# Antibody Fv variants against a MerR family regulator

A tyrosine on a helix, just past a loop bearing acidic side chains, is the most distinctive residue of this site. The target is a MerR family transcriptional regulator from Sphingobacteriaceae, possibly a single domain of it. Binding is judged from predicted interfaces, so structures and outcomes alike are computed, not measured.

Target sequence: MATEELIKATVFCTYHEIDYSFILLLEESGLLDLQLVEEEKFISHSQLQQLEQMTRLHQDLEINIAGIDAIVNLLQRMQEMREEMESMKNKLHFYE

Starting antibody Fv: VH: DVQLQESGPSLVKPSQTLSLTCSVTGDSVSSRHWSWIRKFPGNRLEYMGFVRNNGRTYYNPSLKSRISITRDTSKNQYYLDLNSVTTEDTATYYCANFNLDYWGQGTLVTVSA VL: DIVLTQSPATLSVTPGNSVSLSCRASQSIDNVLHWYQQKSHESPRLLIKYADELESGIPSRFSGSGSGTDFTLSINSVETEDFGMYFCQQSFQRPSTFGGGTKLEIK

Numbering is sequential along each chain. The starting design has no reliably predicted position on the target. Each variant is built on, and compared with, the best design so far.

## 1. VH N99D and VL F92L

With VH N99D in CDR-H3 and VL F92L in CDR-L3, predicted affinity decreases. One change adds negative charge and the other removes an aromatic ring, but neither design docks reliably, so contacts cannot explain the result.

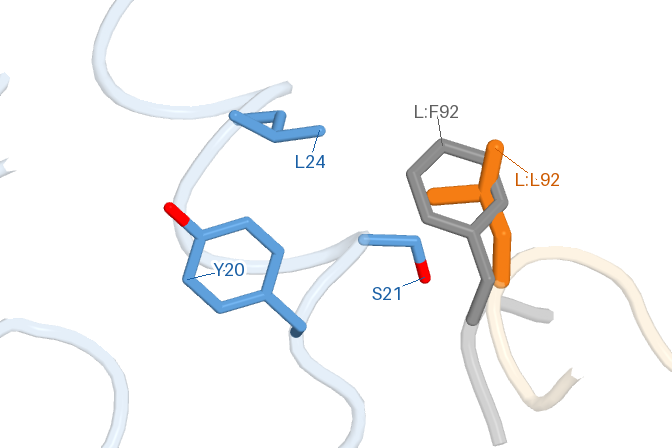
VL F92L near target Y20, S21 and L24, with the old side chain gray, the new one orange and target residues blue. Here and below, any dashes link polar atoms that lie close in one sampled model; the text follows the consensus of the predictions, so the two can differ.

## 2. VH R32G and VH R56L

VH R32G in CDR-H1 and VH R56L in CDR-H2 give weaker predicted binding. Losing positive charge may be unfavorable against this acidic target, although the binding mode remains uncertain.

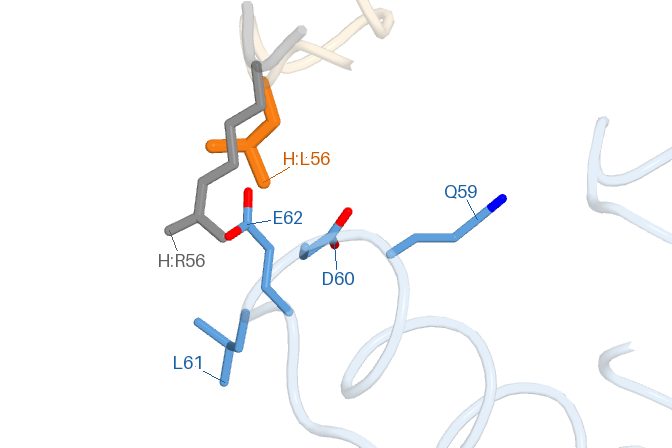
VH R56L near target Q59, D60, L61 and E62.

## 3. VH R32N and VL S91N

Predicted affinity falls when VH R32N is paired with VL S91N in CDR-L3. Both positions become neutral amides, and there is no dependable interface to interpret.

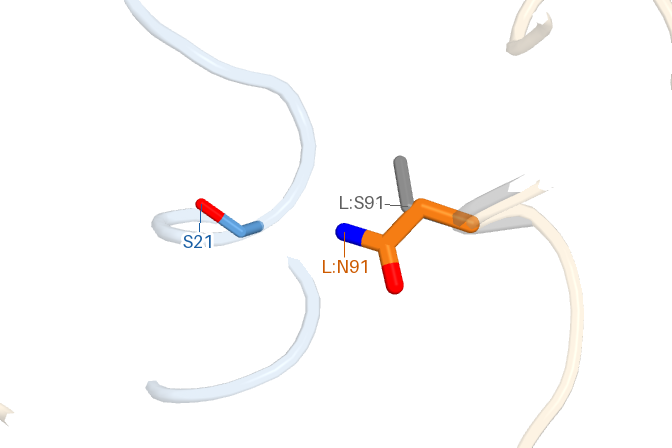
VL S91N near target S21, with the old binder superposed on the new pose.

## 4. VH R32Q and VH N54H

Combining VH R32Q with VH N54H in CDR-H2 weakens predicted binding. A positive charge is lost and a ring added, while placement on the target stays unresolved.

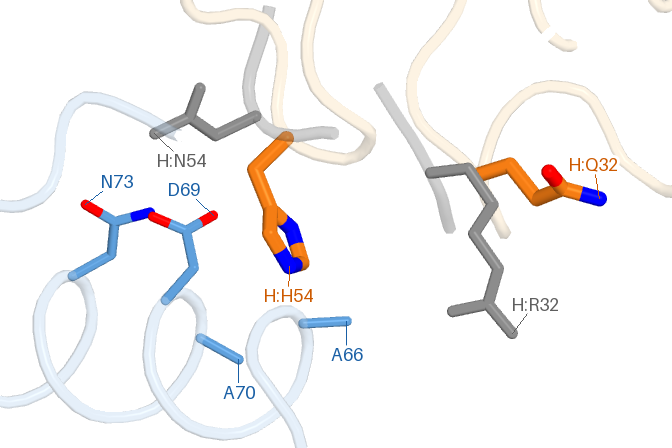
VH N54H and VH R32Q near target A66, D69, A70 and N73, with the old binder superposed on the new pose.

## 5. VH R32Y and VH H33N

The neighboring CDR-H1 changes VH R32Y and VH H33N lower predicted affinity. No trustworthy complex emerges to show why, and the starting design remains the best so far.

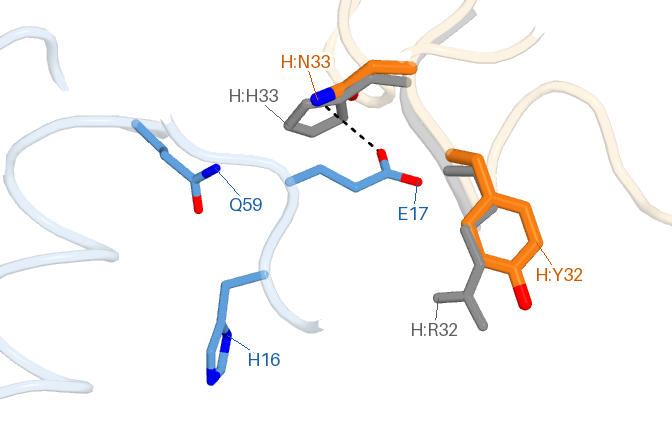
VH H33N and VH R32Y near target H16, E17 and Q59.

## 6. VH H33Q and VL D30E

With VH H33Q in CDR-H1 and VL D30E in CDR-L1, predicted affinity increases, and a well-defined complex appears. VH Q33 lies against E17 in the target's loop, hydrogen bonding through its own backbone and to the backbone of E17. VL E30 forms a salt bridge with K41 on a target strand.

Glutamine's flexible amide may suit the loop better than histidine's ring, and glutamate may reach the lysine more easily than the shorter aspartate. Their contributions cannot be separated, and both are carried forward.

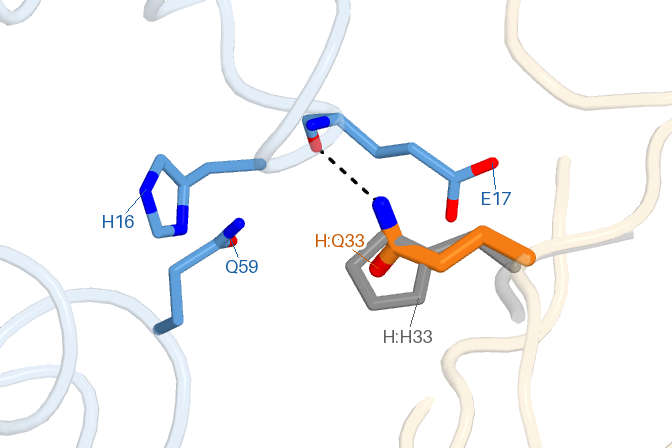
VH H33Q near target H16, E17 and Q59.

## 7. VH F98H and VL Y50N

Predicted binding is much weaker with VH F98H in CDR-H3 and VL Y50N in CDR-L2. Beforehand, VH F98 rests against target E17 and I18, and VL Y50 against T10 on a target helix. Both replacements are smaller and more polar, which may reduce this packing, and the variant no longer docks reliably.

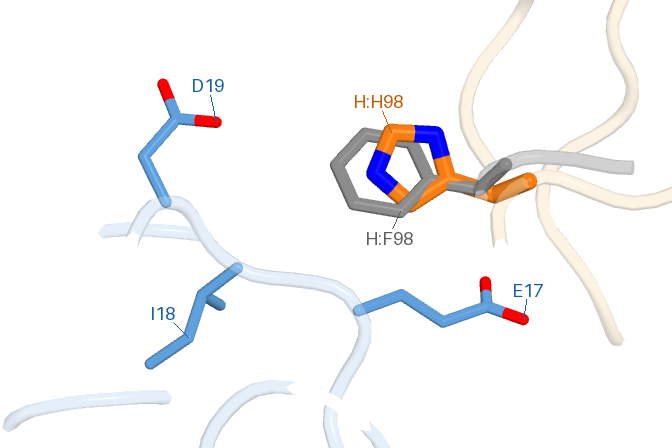
VH F98H near target E17, I18 and D19.

## 8. VL N31S and VL Y50K

VL N31S in CDR-L1, together with VL Y50K, sharply decreases predicted affinity. VL N31 only grazes target T10 and E40, while VL Y50 packs against T10. The binding mode becomes uncertain, perhaps because serine is too short or because lysine is a poor partner for the threonine.

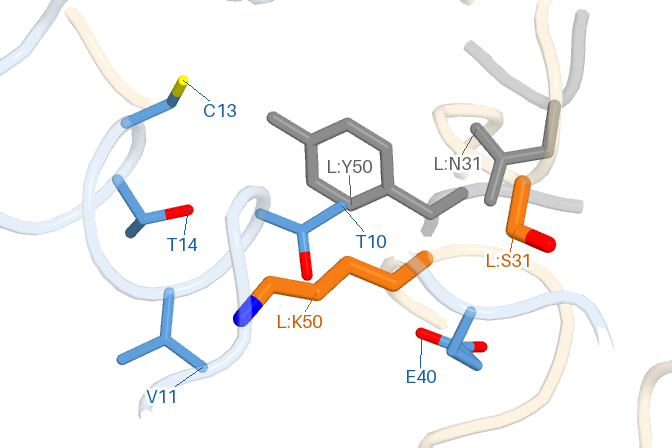
VL Y50K and VL N31S near target T10, V11, C13, T14 and E40.

## 9. VH F98Y and VL Y50L

The pair VH F98Y and VL Y50L yields weaker predicted binding. A hydroxyl is added to the ring facing target E17 and I18, and the side chain against target T10 becomes purely nonpolar. Without a reliable new pose, the contacts implicate neither change in particular.

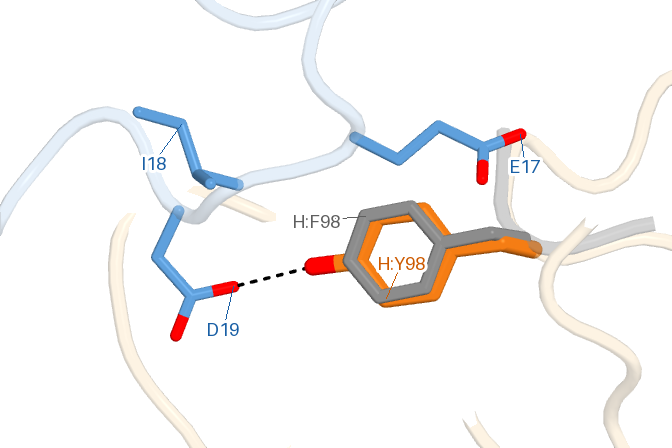
VH F98Y near target E17, I18 and D19.

## 10. VH F98I

VH F98I alone causes a large decrease in predicted affinity. The defined interface, including the packing against target E17 and I18, is lost. Since isoleucine is also hydrophobic, the position probably needs a broad, flat surface as well.

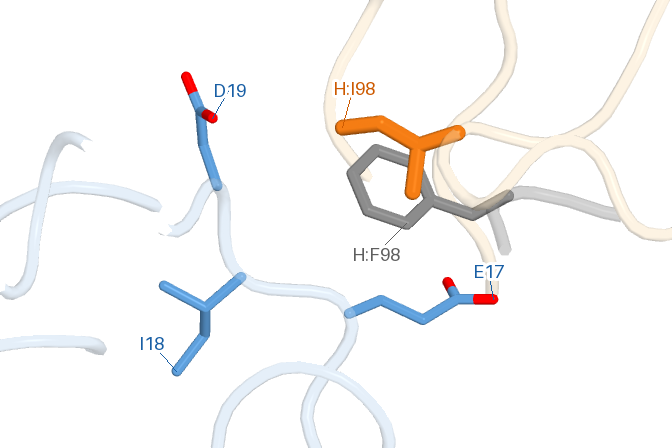
VH F98I near target E17, I18 and D19.

## 11. VL Y50L

On its own, VL Y50L makes predicted binding much weaker. Leucine lacks both the ring and the hydroxyl of the tyrosine that meets target T10, and docking becomes unreliable. This change could therefore account for the decrease in variant 9, leaving the effect of VH F98Y open.

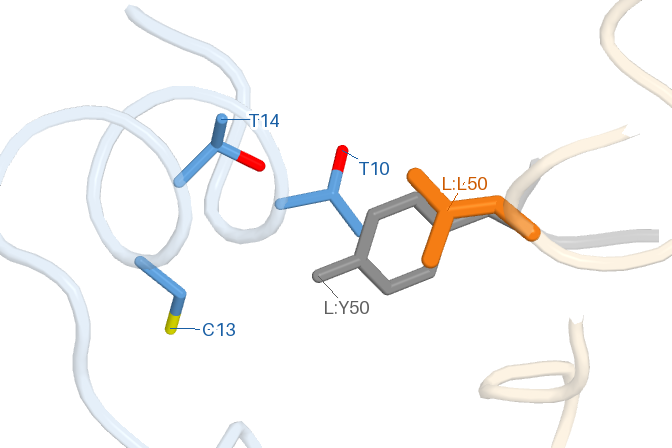
VL Y50L near target T10, C13 and T14.

## 12. VH F98W and VL Y50Q

Predicted binding is stronger with VH F98W and VL Y50Q. VH W98 keeps the packing against target E17 and I18 and extends it to D19. VL Q50 still meets target T10, so a ring is not essential there in this combination. Elsewhere, hydrogen bonds appear from VH R32 to the target Y15 backbone, from VH Q33 to target Q59, and between the backbones of VL F92 and target Y20.

The larger indole may cover the loop more fully, and glutamine may offer a suitable mix of length and neutral polarity. Neither change is isolated, and both are kept.

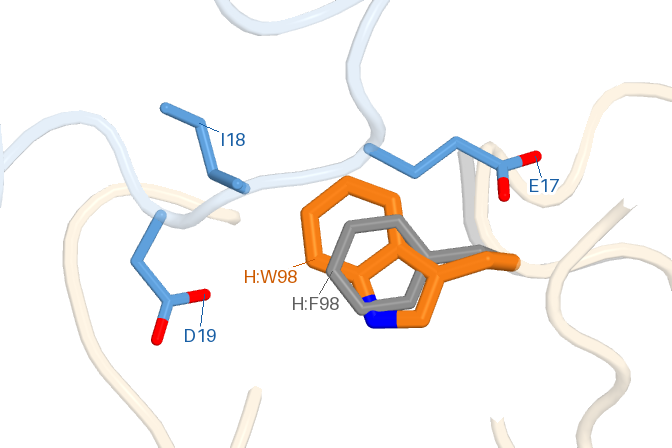
VH F98W near target E17, I18 and D19.

## 13. VL S91K

VL S91K decreases predicted affinity. Like serine, lysine makes only marginal contact with target D19 and Y20, and its charge finds no salt bridge on the target. VH N54 gains a hydrogen bond to target D60 and VH R56 packs against that residue, but VH W98 loses its packing with target D19. The longer side chain may shift neighboring loops unfavorably.

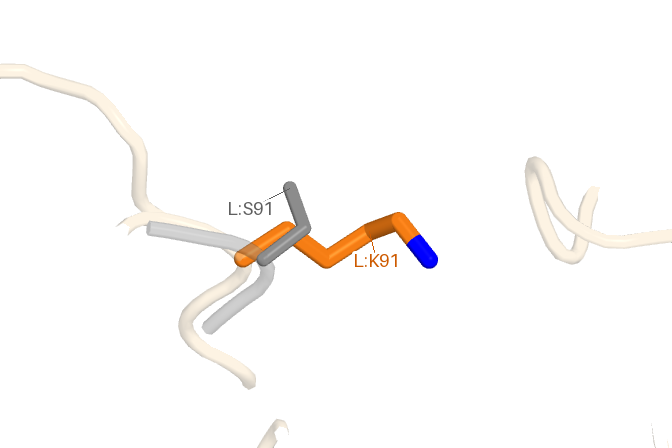
VL S91K, with no target residue close enough to be drawn.

## 14. VH R32N and VL S91N

Applied to the best design so far, VH R32N and VL S91N greatly weaken predicted binding. VH R32 had packed against target E17, formed a salt bridge with it and hydrogen bonded to the target Y15 backbone, whereas VL S91 had only brushed target D19 and Y20. The new pose is unreliable. Losing arginine's charge and reach is a plausible cause, but the VL change may contribute.

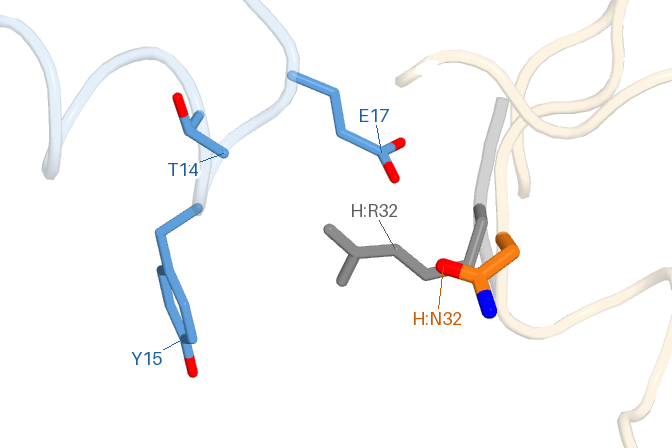
VH R32N near target T14, Y15 and E17.

## 15. VL R94T

With VL R94T in CDR-L3, predicted affinity increases greatly. Arginine packs against target D19 and forms a salt bridge with it; threonine instead hydrogen bonds to D19 through both backbone and side chain. The gain comes even though VH W98 no longer packs against target D19 and VL E30 loses a hydrogen bond to target Y20.

A short hydroxyl side chain may hold the aspartate more precisely than a long, flexible arginine, whose solvent-exposed salt bridge could be worth little. The change is carried forward.

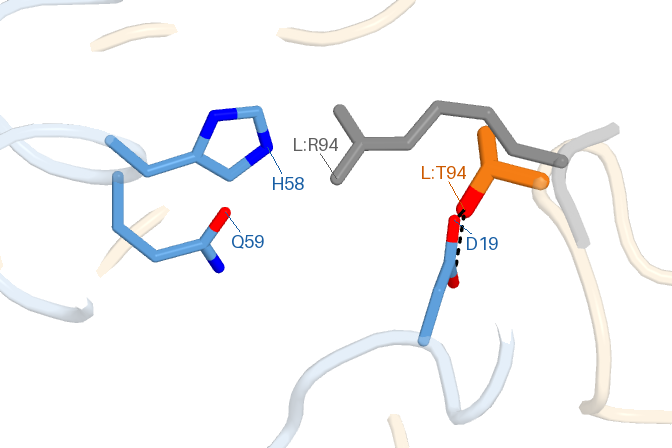
VL R94T near target D19, H58 and Q59.

## 16. VH W98H

Predicted binding becomes far weaker with VH W98H. Tryptophan packs against target E17 and I18, whereas the histidine variant has no dependable placement. Together with the isoleucine result, this suggests a need for a large, mostly nonpolar ring.

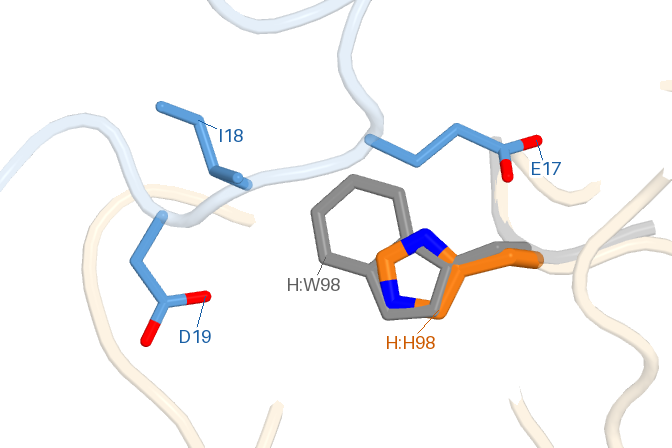
VH W98H near target E17, I18 and D19.

## 17. VL S91V

VL S91V lowers predicted affinity. Valine, like serine, stays at the fringe of target D19 and Y20, and VL E30 regains its hydrogen bond to Y20. These contacts do not explain the decrease, and serine is retained.

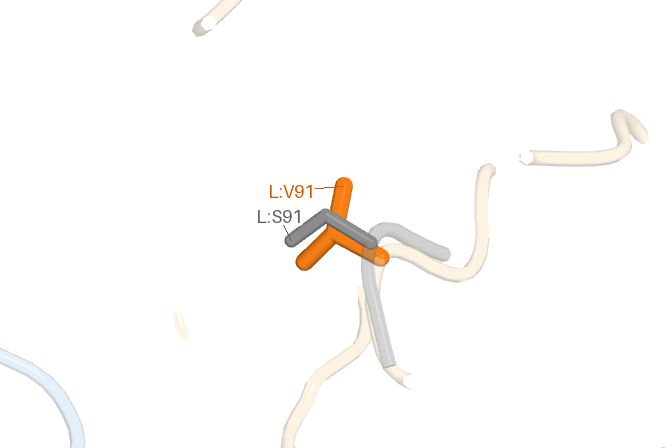
VL S91V, with no target residue close enough to be drawn.

## Best design overall

Variant 15 is the best design, carrying VH H33Q and F98W with VL D30E, Y50Q and R94T. Its interface is modelled with confidence, and its predicted binding is much stronger than that of the start.

Final sequence: VH: DVQLQESGPSLVKPSQTLSLTCSVTGDSVSSRQWSWIRKFPGNRLEYMGFVRNNGRTYYNPSLKSRISITRDTSKNQYYLDLNSVTTEDTATYYCANWNLDYWGQGTLVTVSA VL: DIVLTQSPATLSVTPGNSVSLSCRASQSIENVLHWYQQKSHESPRLLIKQADELESGIPSRFSGSGSGTDFTLSINSVETEDFGMYFCQQSFQTPSTFGGGTKLEIK

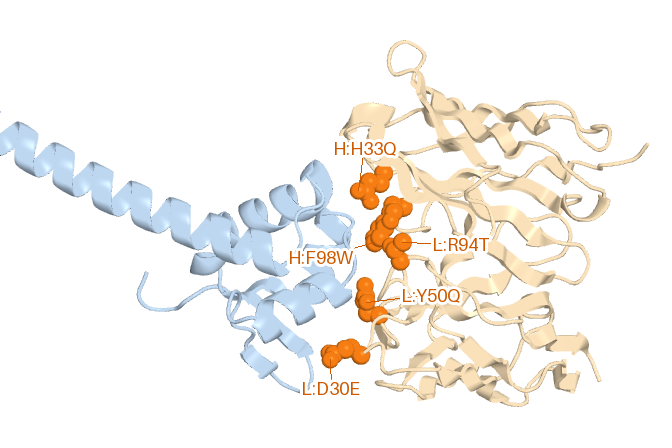
The final complex, with the target pale blue, the binder pale orange and side chains that differ from the start as orange spheres.

## What the target wants from a binder

The predictions favor an interface centered on the target's E17–D19 loop. A large aromatic at VH 98 covers E17 and I18, glutamine at VH 33 hydrogen bonds to the loop backbone, and arginine at VH 32 packs against E17. For target D19, threonine at VL 94 is preferred over arginine, the clearest gain from a single change.

Beside the loop, VL F92 packs against target Y20, S21 and L24 and makes backbone hydrogen bonds, while VL V32 also rests on Y20. Glutamine at VL 50 meets target T10, and VH N99 contacts target T14.

Complementary charges line the edges: VL E30 with target K41, VL E53 with target K8, and VH R56 with target E62. Hydrogen bonds join VH R52 to target Q59, VH N54 to target D60, and VL N31 to target E40. These supporting roles come from the final model and are not tested individually.

The predictions disfavor histidine or isoleucine at VH 98, leucine at VL 50, and lysine or valine in place of the small VL S91. Every variant that replaces VH R32 also has weaker predicted binding, though each includes a second change.